# Antibody swaps against a YCII-related domain protein

Target, a YCII-related domain protein from Bacillota: MPVQKAPKKHYLLKSQGPRRRDITKEERSIMDAHVAYWTEKMDAGIVLAFGPVHDPSGAYGVAIVEVDDENQVQALIADDPAVKVSLLRTESYPMLAVLPKK

Starting antibody Fv, numbered sequentially along each chain: VH: EVQLEQSGAELMKPGASVKISCKATGYTSTIYHIEWIKQRPGHSLEWIGEIRVFIGFAYYNEKVKGKVTFTADASSNTAYMQLSSLTSEDSAVYYCAREDDEIWYWGQGTTLTVSS VL: DIELTQSPATLSVTPGDSVSLSCRASQSVKNYLHWYQQKSHESPRLLIKYANQLVSGIPSRFSGSGSGTDFTLSINSVETEDFGVYFCQQDYKLPMTFGGGTKLDIK

A model of the two together, with the target as the first chain:
Amino acid sequence: MPVQKAPKKHYLLKSQGPRRRDITKEERSIMDAHVAYWTEKMDAGIVLAFGPVHDPSGAYGVAIVEVDDENQVQALIADDPAVKVSLLRTESYPMLAVLPKK
Amino acid sequence: EVQLEQSGAELMKPGASVKISCKATGYTSTIYHIEWIKQRPGHSLEWIGEIRVFIGFAYYNEKVKGKVTFTADASSNTAYMQLSSLTSEDSAVYYCAREDDEIWYWGQGTTLTVSS
Amino acid sequence: DIELTQSPATLSVTPGDSVSLSCRASQSVKNYLHWYQQKSHESPRLLIKYANQLVSGIPSRFSGSGSGTDFTLSINSVETEDFGVYFCQQDYKLPMTFGGGTKLDIK
């Protein structure tokens, strides 16, 4: 259907985790799976950038995703291994414009 | 096999800053962490913190607040620890260590001497 | 922080003796407890991982036992090369912590 001009949409994802300093080995392993999950989505062309933000008030993660609609965003969030076990809470925000890297 | 190679010994004056490197070689996954450990002469080992090299995220021991900064260069598999405002209490051997496939690997240590 | 208390602080033995070294955690670390040997001016050498798993290349005279809070490193028939300091380490919860060590002196 090459005549359809369905513009891709962009969302900023913000992920917040536990504020505890005593996270367990099991929790750290889940965070490794979380990183692997988003790396896979980047390799698939869905994620334009992701990474942690060093915020003095509390660290969080961000991702910029390029998707067809909000339902796709919610599926991405729900399938995150860290979200599945409630280690992270992830919110999405529609972005008005993004100039993606080539 | 995994090997961790640290930068050489440092002789520093109080108040200076120093940056110690730890380069990983061998068969390693792209998602891994480097631990930093301090050992003063005649003392046990003290965990300073960890950096997750791929994403540059760091956890610090509360005891080193403001003293230590971790950075990493994932493309060269190298982690860095910077110590600032050096005092004689910073004189120690500093190790980097990594767990890979349930095995802990240790660097050879970097001796830091801080003297007037 | 999880404190690891090792005992005894020093142990003097004759080669051929069998010894046991204790490590006690202030709270459960499950099986996330590891044992190291450190000789003078060397980095630590991992002996036992996950309380009781002997690391490849470590002599079979070394063994570990315990879970939760009480752990033991055993050396059957100590050899002169076993001289050094032995540390336990937990990586269950951050901050990772080490015991104060047991110095094994050969008589």

All structures and binding effects here are computed predictions, untested by experiment.

## Light-chain Tyr32Glu and Lys93Thr

This variant ranked far lower than the starting design, which remained the incumbent. Light-chain Tyr32 had rested against target Lys25 and Glu26, hydrogen-bonding to the latter, while Lys93 lay against target Asp22 and Thr24. The variant had no reliable pose. Putting an acid beside Glu26 and removing a positive charge near Asp22 could each have hurt.

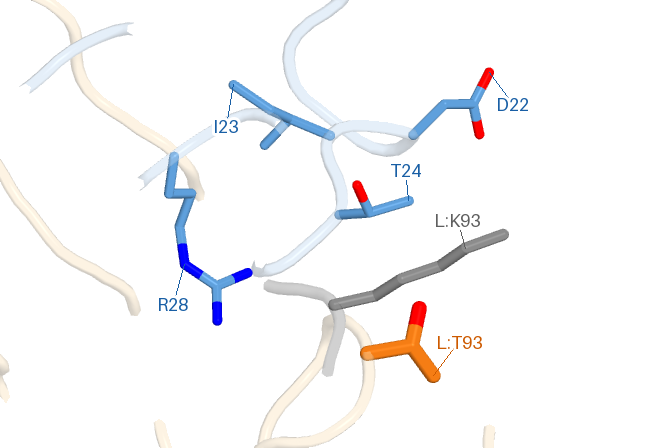
Light-chain Lys93Thr near target Asp22 and Thr24, with the old side chain gray, the new one orange and target residues blue. Dashes in these pictures mark polar contacts in a single prediction; a bond that most other predictions lack is treated as absent in the text.

## Heavy-chain Ile103Thr and light-chain Lys93Arg

The pair ranked higher and became the incumbent. Arg93, in CDR-L3, kept the packing on target Thr24 and added a salt bridge and a backbone hydrogen bond to target Asp22. Neighboring light-chain Leu94 gained packing on target Ile23. Heavy-chain position 103 had no persistent contact either way, so arginine's reach and multiple hydrogen-bond donors offered the likelier explanation.

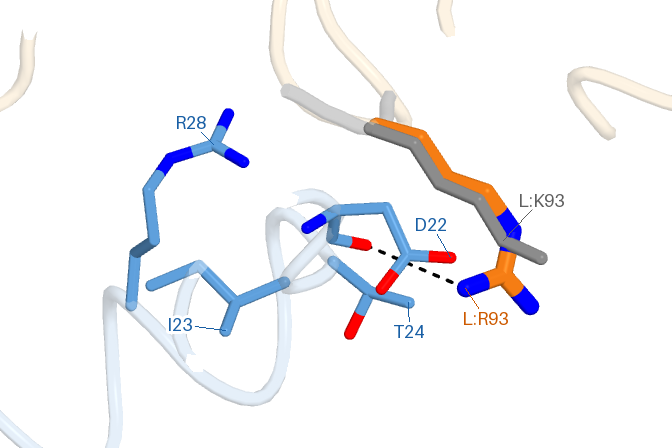
Light-chain Lys93Arg with target Asp22, Ile23 and Thr24.

## Heavy-chain Arg52Lys and light-chain Leu94His

The ranking hardly moved, and the incumbent stayed. Heavy-chain Arg52 had formed a salt bridge with target Asp32 while sitting close to the like-charged target Arg28; lysine only grazed Asp32. Light-chain His94 kept the backbone hydrogen bond to target Ile23 and gained a hydrogen bond to Arg28, but it and heavy-chain Tyr59 no longer packed on Ile23. Gains and losses may have canceled.

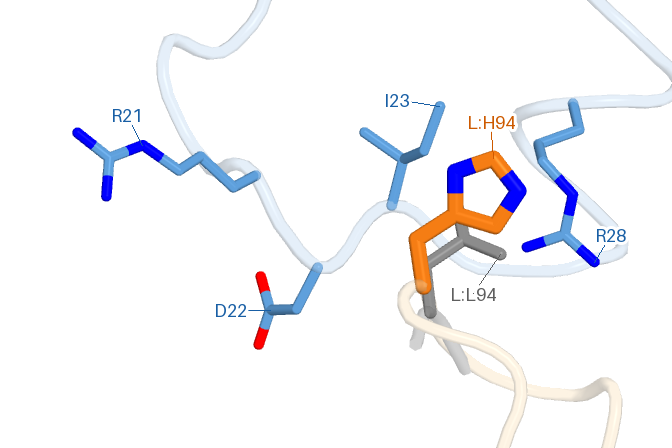
Light-chain Leu94His with target Ile23 and Arg28.

## Heavy-chain Phe54Ala and Phe57Tyr

These CDR-H2 swaps were computed to be unfavorable and were dropped. Alanine gave up the packing of Phe54 on target Val35, whereas Tyr57 still lay against target Pro52. Heavy-chain Ile55 picked up target Phe50. Lost nonpolar coverage of Val35 was a plausible cost, although the added hydroxyl could also have mattered.

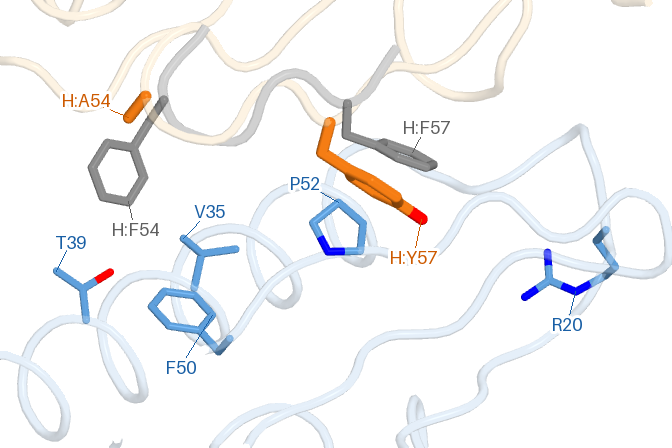
Heavy-chain Phe54Ala and Phe57Tyr with target Val35, Thr39, Phe50 and Pro52.

## Heavy-chain Phe54Leu and light-chain Met96Thr

This variant ranked about level with the incumbent and was not kept. Leu54 only brushed target Val35 and Thr39, and Thr96 lost methionine's faint contact with target Arg28. Meanwhile, heavy-chain Ile31 gained packing on target Asp32, and heavy-chain Glu50 formed a salt bridge with Arg28, perhaps compensating for the smaller side chains.

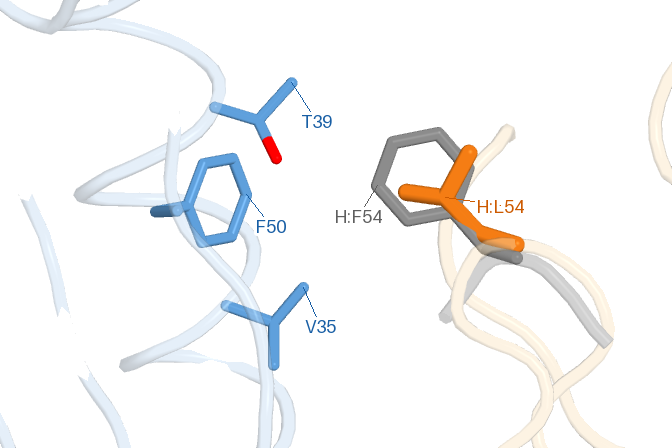
Heavy-chain Phe54Leu with target Val35, Thr39 and Phe50.

## Heavy-chain Arg52Asn with light-chain Tyr92Asp and Met96Leu

Together these swaps were computed to be favorable, and all were carried forward. Asn52 gave up the salt bridge to target Asp32 but removed a positive charge beside target Arg28. Heavy-chain Glu35 now paired with Arg28, and heavy-chain Ile31 and His33 packed on Asp32.

Light-chain Asp92 kept the backbone hydrogen bond to target Lys25, but lost packing on target Thr24 and sat near the like-charged target Glu26. Leu96, like methionine, merely skimmed Arg28. Light-chain Asp91 and Arg93 lost backbone hydrogen bonds to target Arg28 and Asp22, respectively. A better charge environment for Arg28 may have outweighed these costs, but no swap could be credited alone.

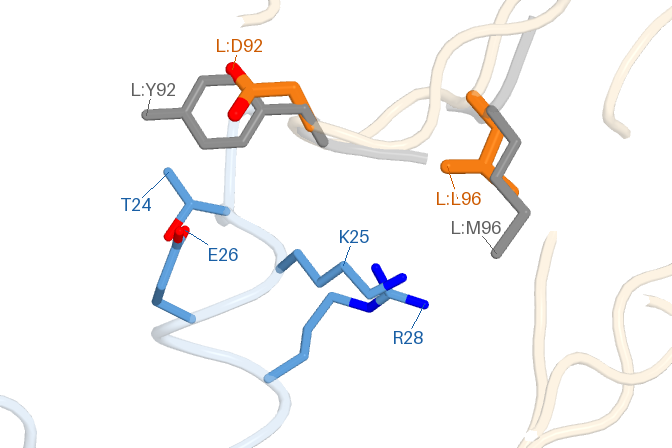
Light-chain Tyr92Asp and Met96Leu with target Thr24, Lys25, Glu26 and Arg28.

## Heavy-chain Val53Thr and Glu102Asp

The computed effect was roughly neutral, leaving the incumbent in place. Neither position held a steady target contact before or after, which fitted the tolerance of these modest changes. Heavy-chain Phe54 lost its packing on target Thr39 without an evident penalty.

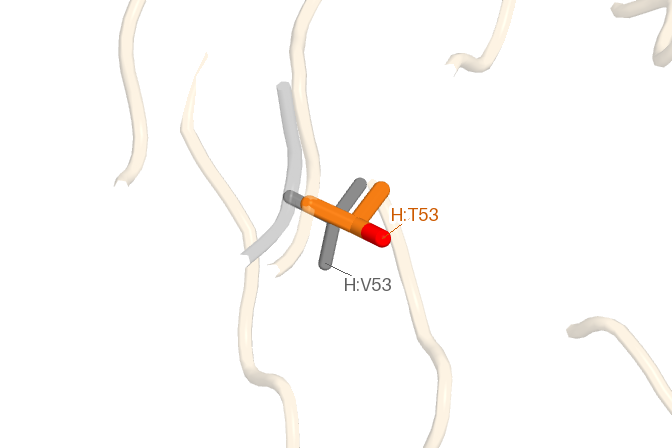
Heavy-chain Val53Thr, with no target residue close enough to draw.

## Heavy-chain Phe57Tyr and light-chain Arg93Gly

This pair ranked far lower and was discarded. Phe57 had covered target Pro52 and Ala59, while Arg93 lay against target Thr24 and formed a salt bridge with target Asp22. No dependable pose emerged afterward. Since Tyr57 had allowed a pose in an earlier variant, suspicion fell mainly on glycine, which removed the side chain and could have loosened CDR-L3.

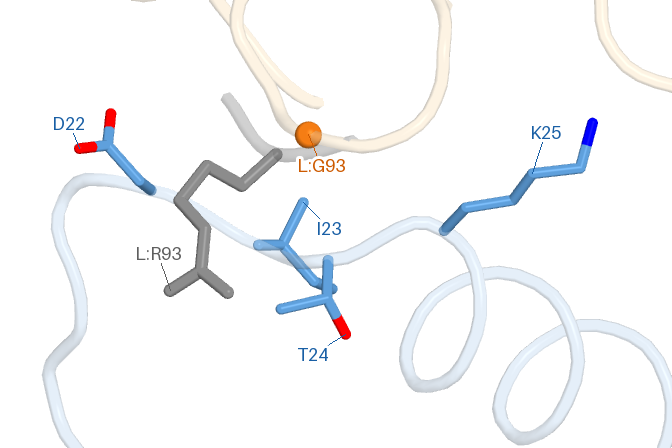
Light-chain Arg93Gly with target Asp22, Thr24 and Lys25.

## Heavy-chain Ile55Ala and light-chain Pro95Ile

The result was computed to be strongly unfavorable, so the incumbent stood. Position 55 exchanged a faint contact with target Pro52 for one with target Val35. Unlike proline, light-chain Ile95 packed on target Asp22 and made a backbone hydrogen bond to it, as Leu94 now also did.

However, light-chain Arg93 lost its salt bridge, Leu94 left target Arg28 as heavy-chain His33 moved against it, and heavy-chain Phe57 left target Ala59. Proline restricts the backbone and may have been holding CDR-L3 in a useful shape.

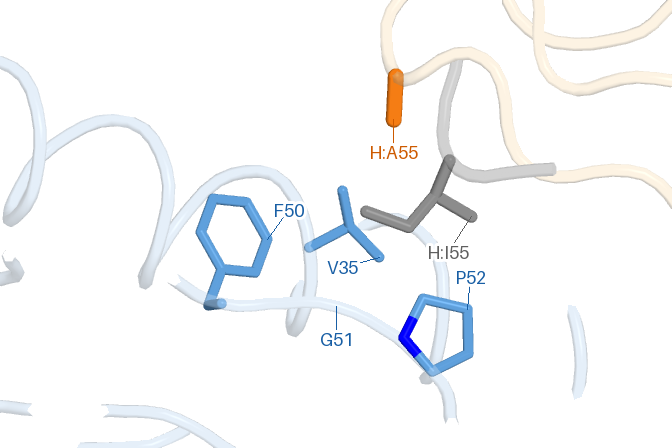
Heavy-chain Ile55Ala with target Val35, Phe50 and Pro52.

## Heavy-chain Tyr59Phe and light-chain Arg93Tyr

Ranking far below the incumbent, this variant was set aside. Its pose was too uncertain for contacts to be read. Heavy-chain Tyr59 had only grazed target Ile23, so the more obvious loss was the charge of Arg93: neutral tyrosine could not replace its salt bridge with target Asp22.

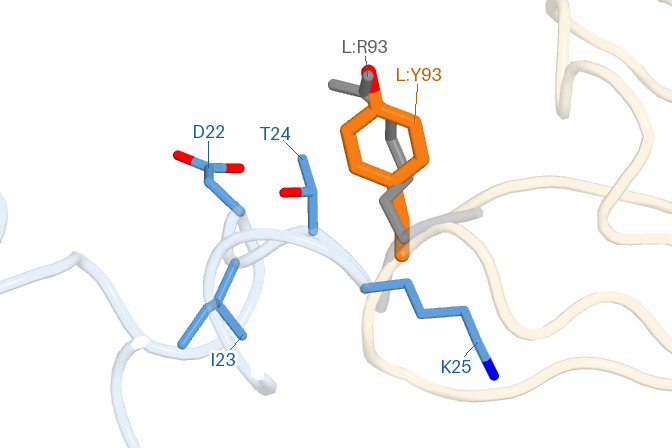
Light-chain Arg93Tyr with target Asp22, Thr24 and Lys25.

## Light-chain Tyr50Leu and Leu94Glu

These swaps ranked lower and were not retained. Leu50, in CDR-L2, lost tyrosine's hydrogen bond to target Lys25. Glu94 kept its backbone bond and packing with target Ile23 and formed a salt bridge with target Arg28. Heavy-chain His33 shifted from target Asp32 to Arg28, and heavy-chain Glu62 lost packing on target Arg21. The new charge pair apparently could not repay these losses, perhaps because Arg28 already had an acidic partner.

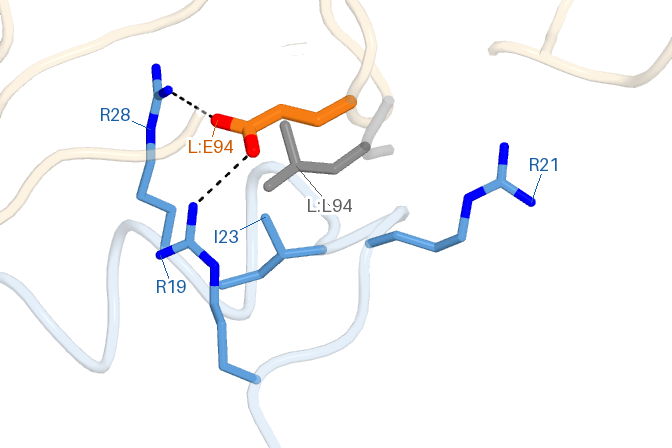
Light-chain Leu94Glu with target Arg21, Ile23 and Arg28.

## Heavy-chain Ile31Tyr and light-chain Pro95Asn

The pair was computed to be highly unfavorable and was dropped. Ile31, in CDR-H1, had fitted against target Asp32, Val35 and Ala36; tyrosine kept only Ala36, and heavy-chain His33 also left Asp32. Light-chain position 95 had no steady contact either way. The ring may have fitted this helix poorly, though a large drop had again accompanied removal of Pro95.

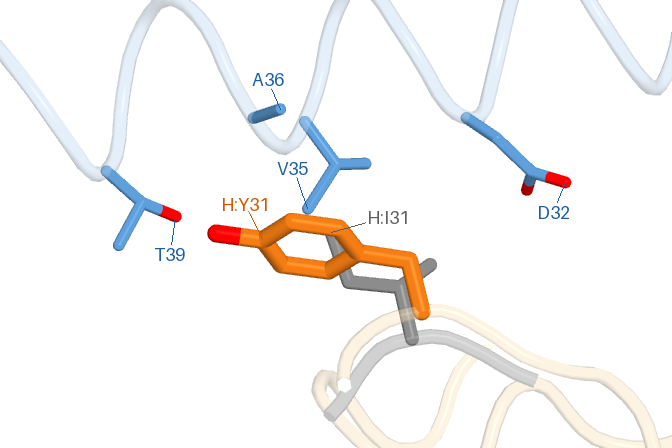
Heavy-chain Ile31Tyr with target Asp32, Val35 and Ala36.

## Light-chain Arg93Lys and Leu96Met

Restoring these starting residues ranked lower, so the incumbent kept arginine and leucine. Lys93 packed on target Thr24 but no longer engaged target Asp22, suggesting that positive charge alone was insufficient. Met96 still only brushed target Arg28, which regained its backbone hydrogen bond with light-chain Asp91 but lost its salt bridge with heavy-chain Glu35.

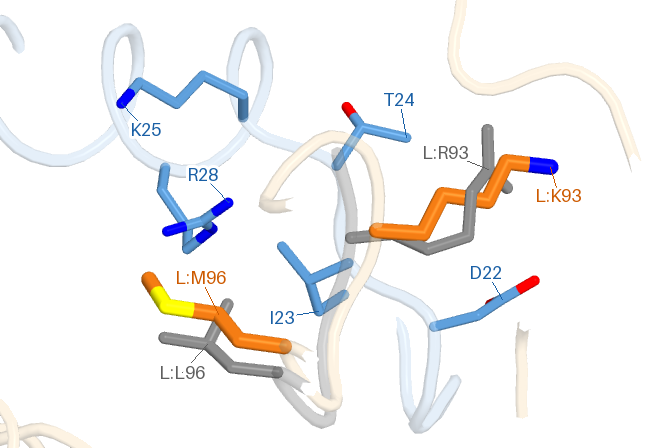
Light-chain Arg93Lys and Leu96Met with target Asp22, Thr24 and Arg28.

## Heavy-chain Ile31Lys and light-chain Asp92Tyr

This combination was computed to be unfavorable and was not adopted. Lys31 lost isoleucine's packing on target Asp32, Val35 and Ala36, and heavy-chain His33 left Asp32. Tyr92 kept the backbone bond to target Lys25 and removed the like charge beside target Glu26, but light-chain Tyr50 lost its hydrogen bond to Lys25.

Light-chain Arg93 traded packing on target Asp22 for a backbone hydrogen bond and approached the like-charged target Arg20. These scattered changes did not single out either swap.

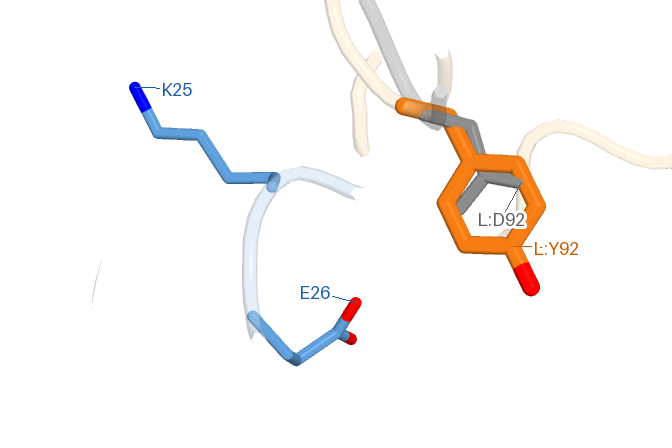
Light-chain Asp92Tyr with target Lys25 and Glu26.

## Heavy-chain Gly56Leu and Glu102Asp

This variant ranked higher and replaced the incumbent. Neither position made a lasting target contact, and heavy-chain Phe54 lost packing on target Thr39, so the contacts did not explain the gain. Glu102Asp had appeared in a neutral variant, hinting that Leu56 mattered, possibly by restricting the shape of CDR-H2.

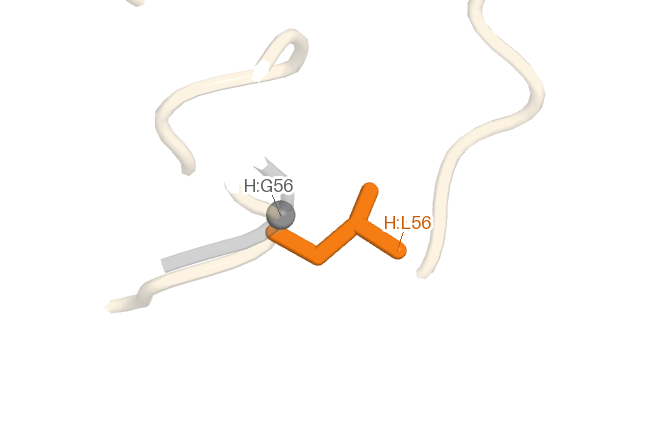
Heavy-chain Gly56Leu, with no target residue near enough to show.

## Heavy-chain Ile31Lys, Val53Thr and Trp104Tyr

The ranking was essentially unchanged, and the incumbent stayed. None of the original residues had a steady contact in this background. Lys31 grazed target Asp32, Tyr104 grazed target Lys25, and Thr53 remained uninvolved. With Ile31 no longer packed against the helix, lysine may have had less to disrupt than before.

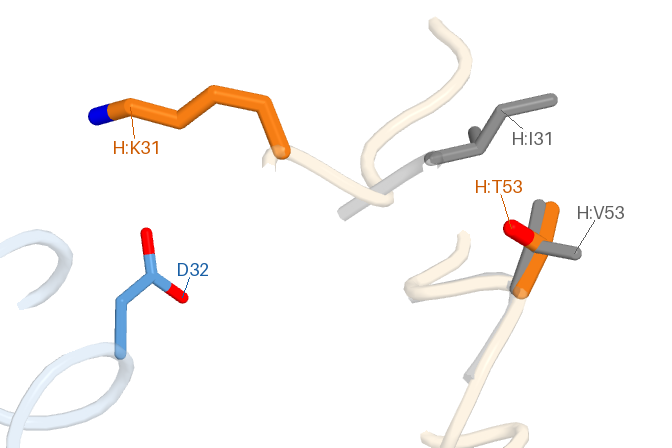
Heavy-chain Ile31Lys and Val53Thr with target Asp32, the old binder laid onto the new pose.

## The final design

The best design overall carried heavy-chain Arg52Asn, Gly56Leu, Glu102Asp and Ile103Thr with light-chain Tyr92Asp, Lys93Arg and Met96Leu. It ranked far higher than the start, and its interface was predicted with moderate confidence.

Final sequence: VH: EVQLEQSGAELMKPGASVKISCKATGYTSTIYHIEWIKQRPGHSLEWIGEINVFILFAYYNEKVKGKVTFTADASSNTAYMQLSSLTSEDSAVYYCAREDDDTWYWGQGTTLTVSS VL: DIELTQSPATLSVTPGDSVSLSCRASQSVKNYLHWYQQKSHESPRLLIKYANQLVSGIPSRFSGSGSGTDFTLSINSVETEDFGVYFCQQDDRLPLTFGGGTKLDIK

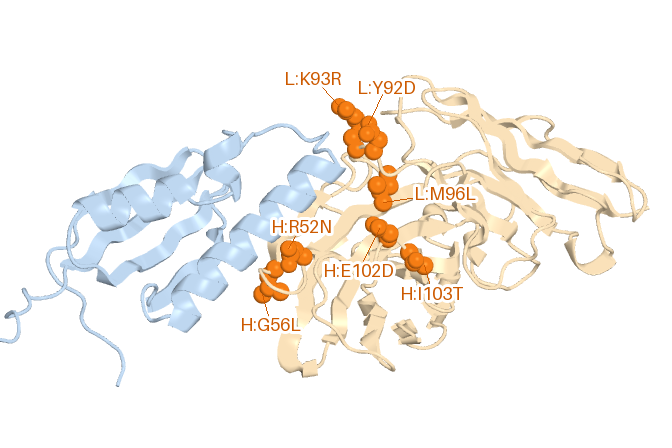
The final complex, with the target pale blue, the binder pale orange and side chains differing from the start as orange spheres.

## What this target wants from a binder

The predictions favored a CDR-L3 running along target residues 22 to 25, with light-chain Arg93 pairing with Asp22 and the backbones of light-chain positions 92 and 94 bonding to Lys25 and Ile23. Target Lys25 took acidic partners, heavy-chain Glu99 and light-chain Asp91, plus the hydroxyl of light-chain Tyr50. Target Glu26 was met by light-chain Lys30 and Tyr32, target Arg28 by heavy-chain Glu35 and Glu50, and target Arg21 by heavy-chain Glu62.

Heavy-chain Tyr32 and His33 engaged target Asp32. Sizable nonpolar side chains at heavy-chain positions 54, 55 and 57 covered target Val35, Pro52 and Ala59, with leucine apparently tolerated at 54.

The predictions argued against replacing light-chain Arg93, Pro95, Tyr32 or Tyr50, and against alanine at heavy-chain 54 or 55. Because swaps always came in groups, these preferences remained inferences, best supported for arginine at light-chain 93.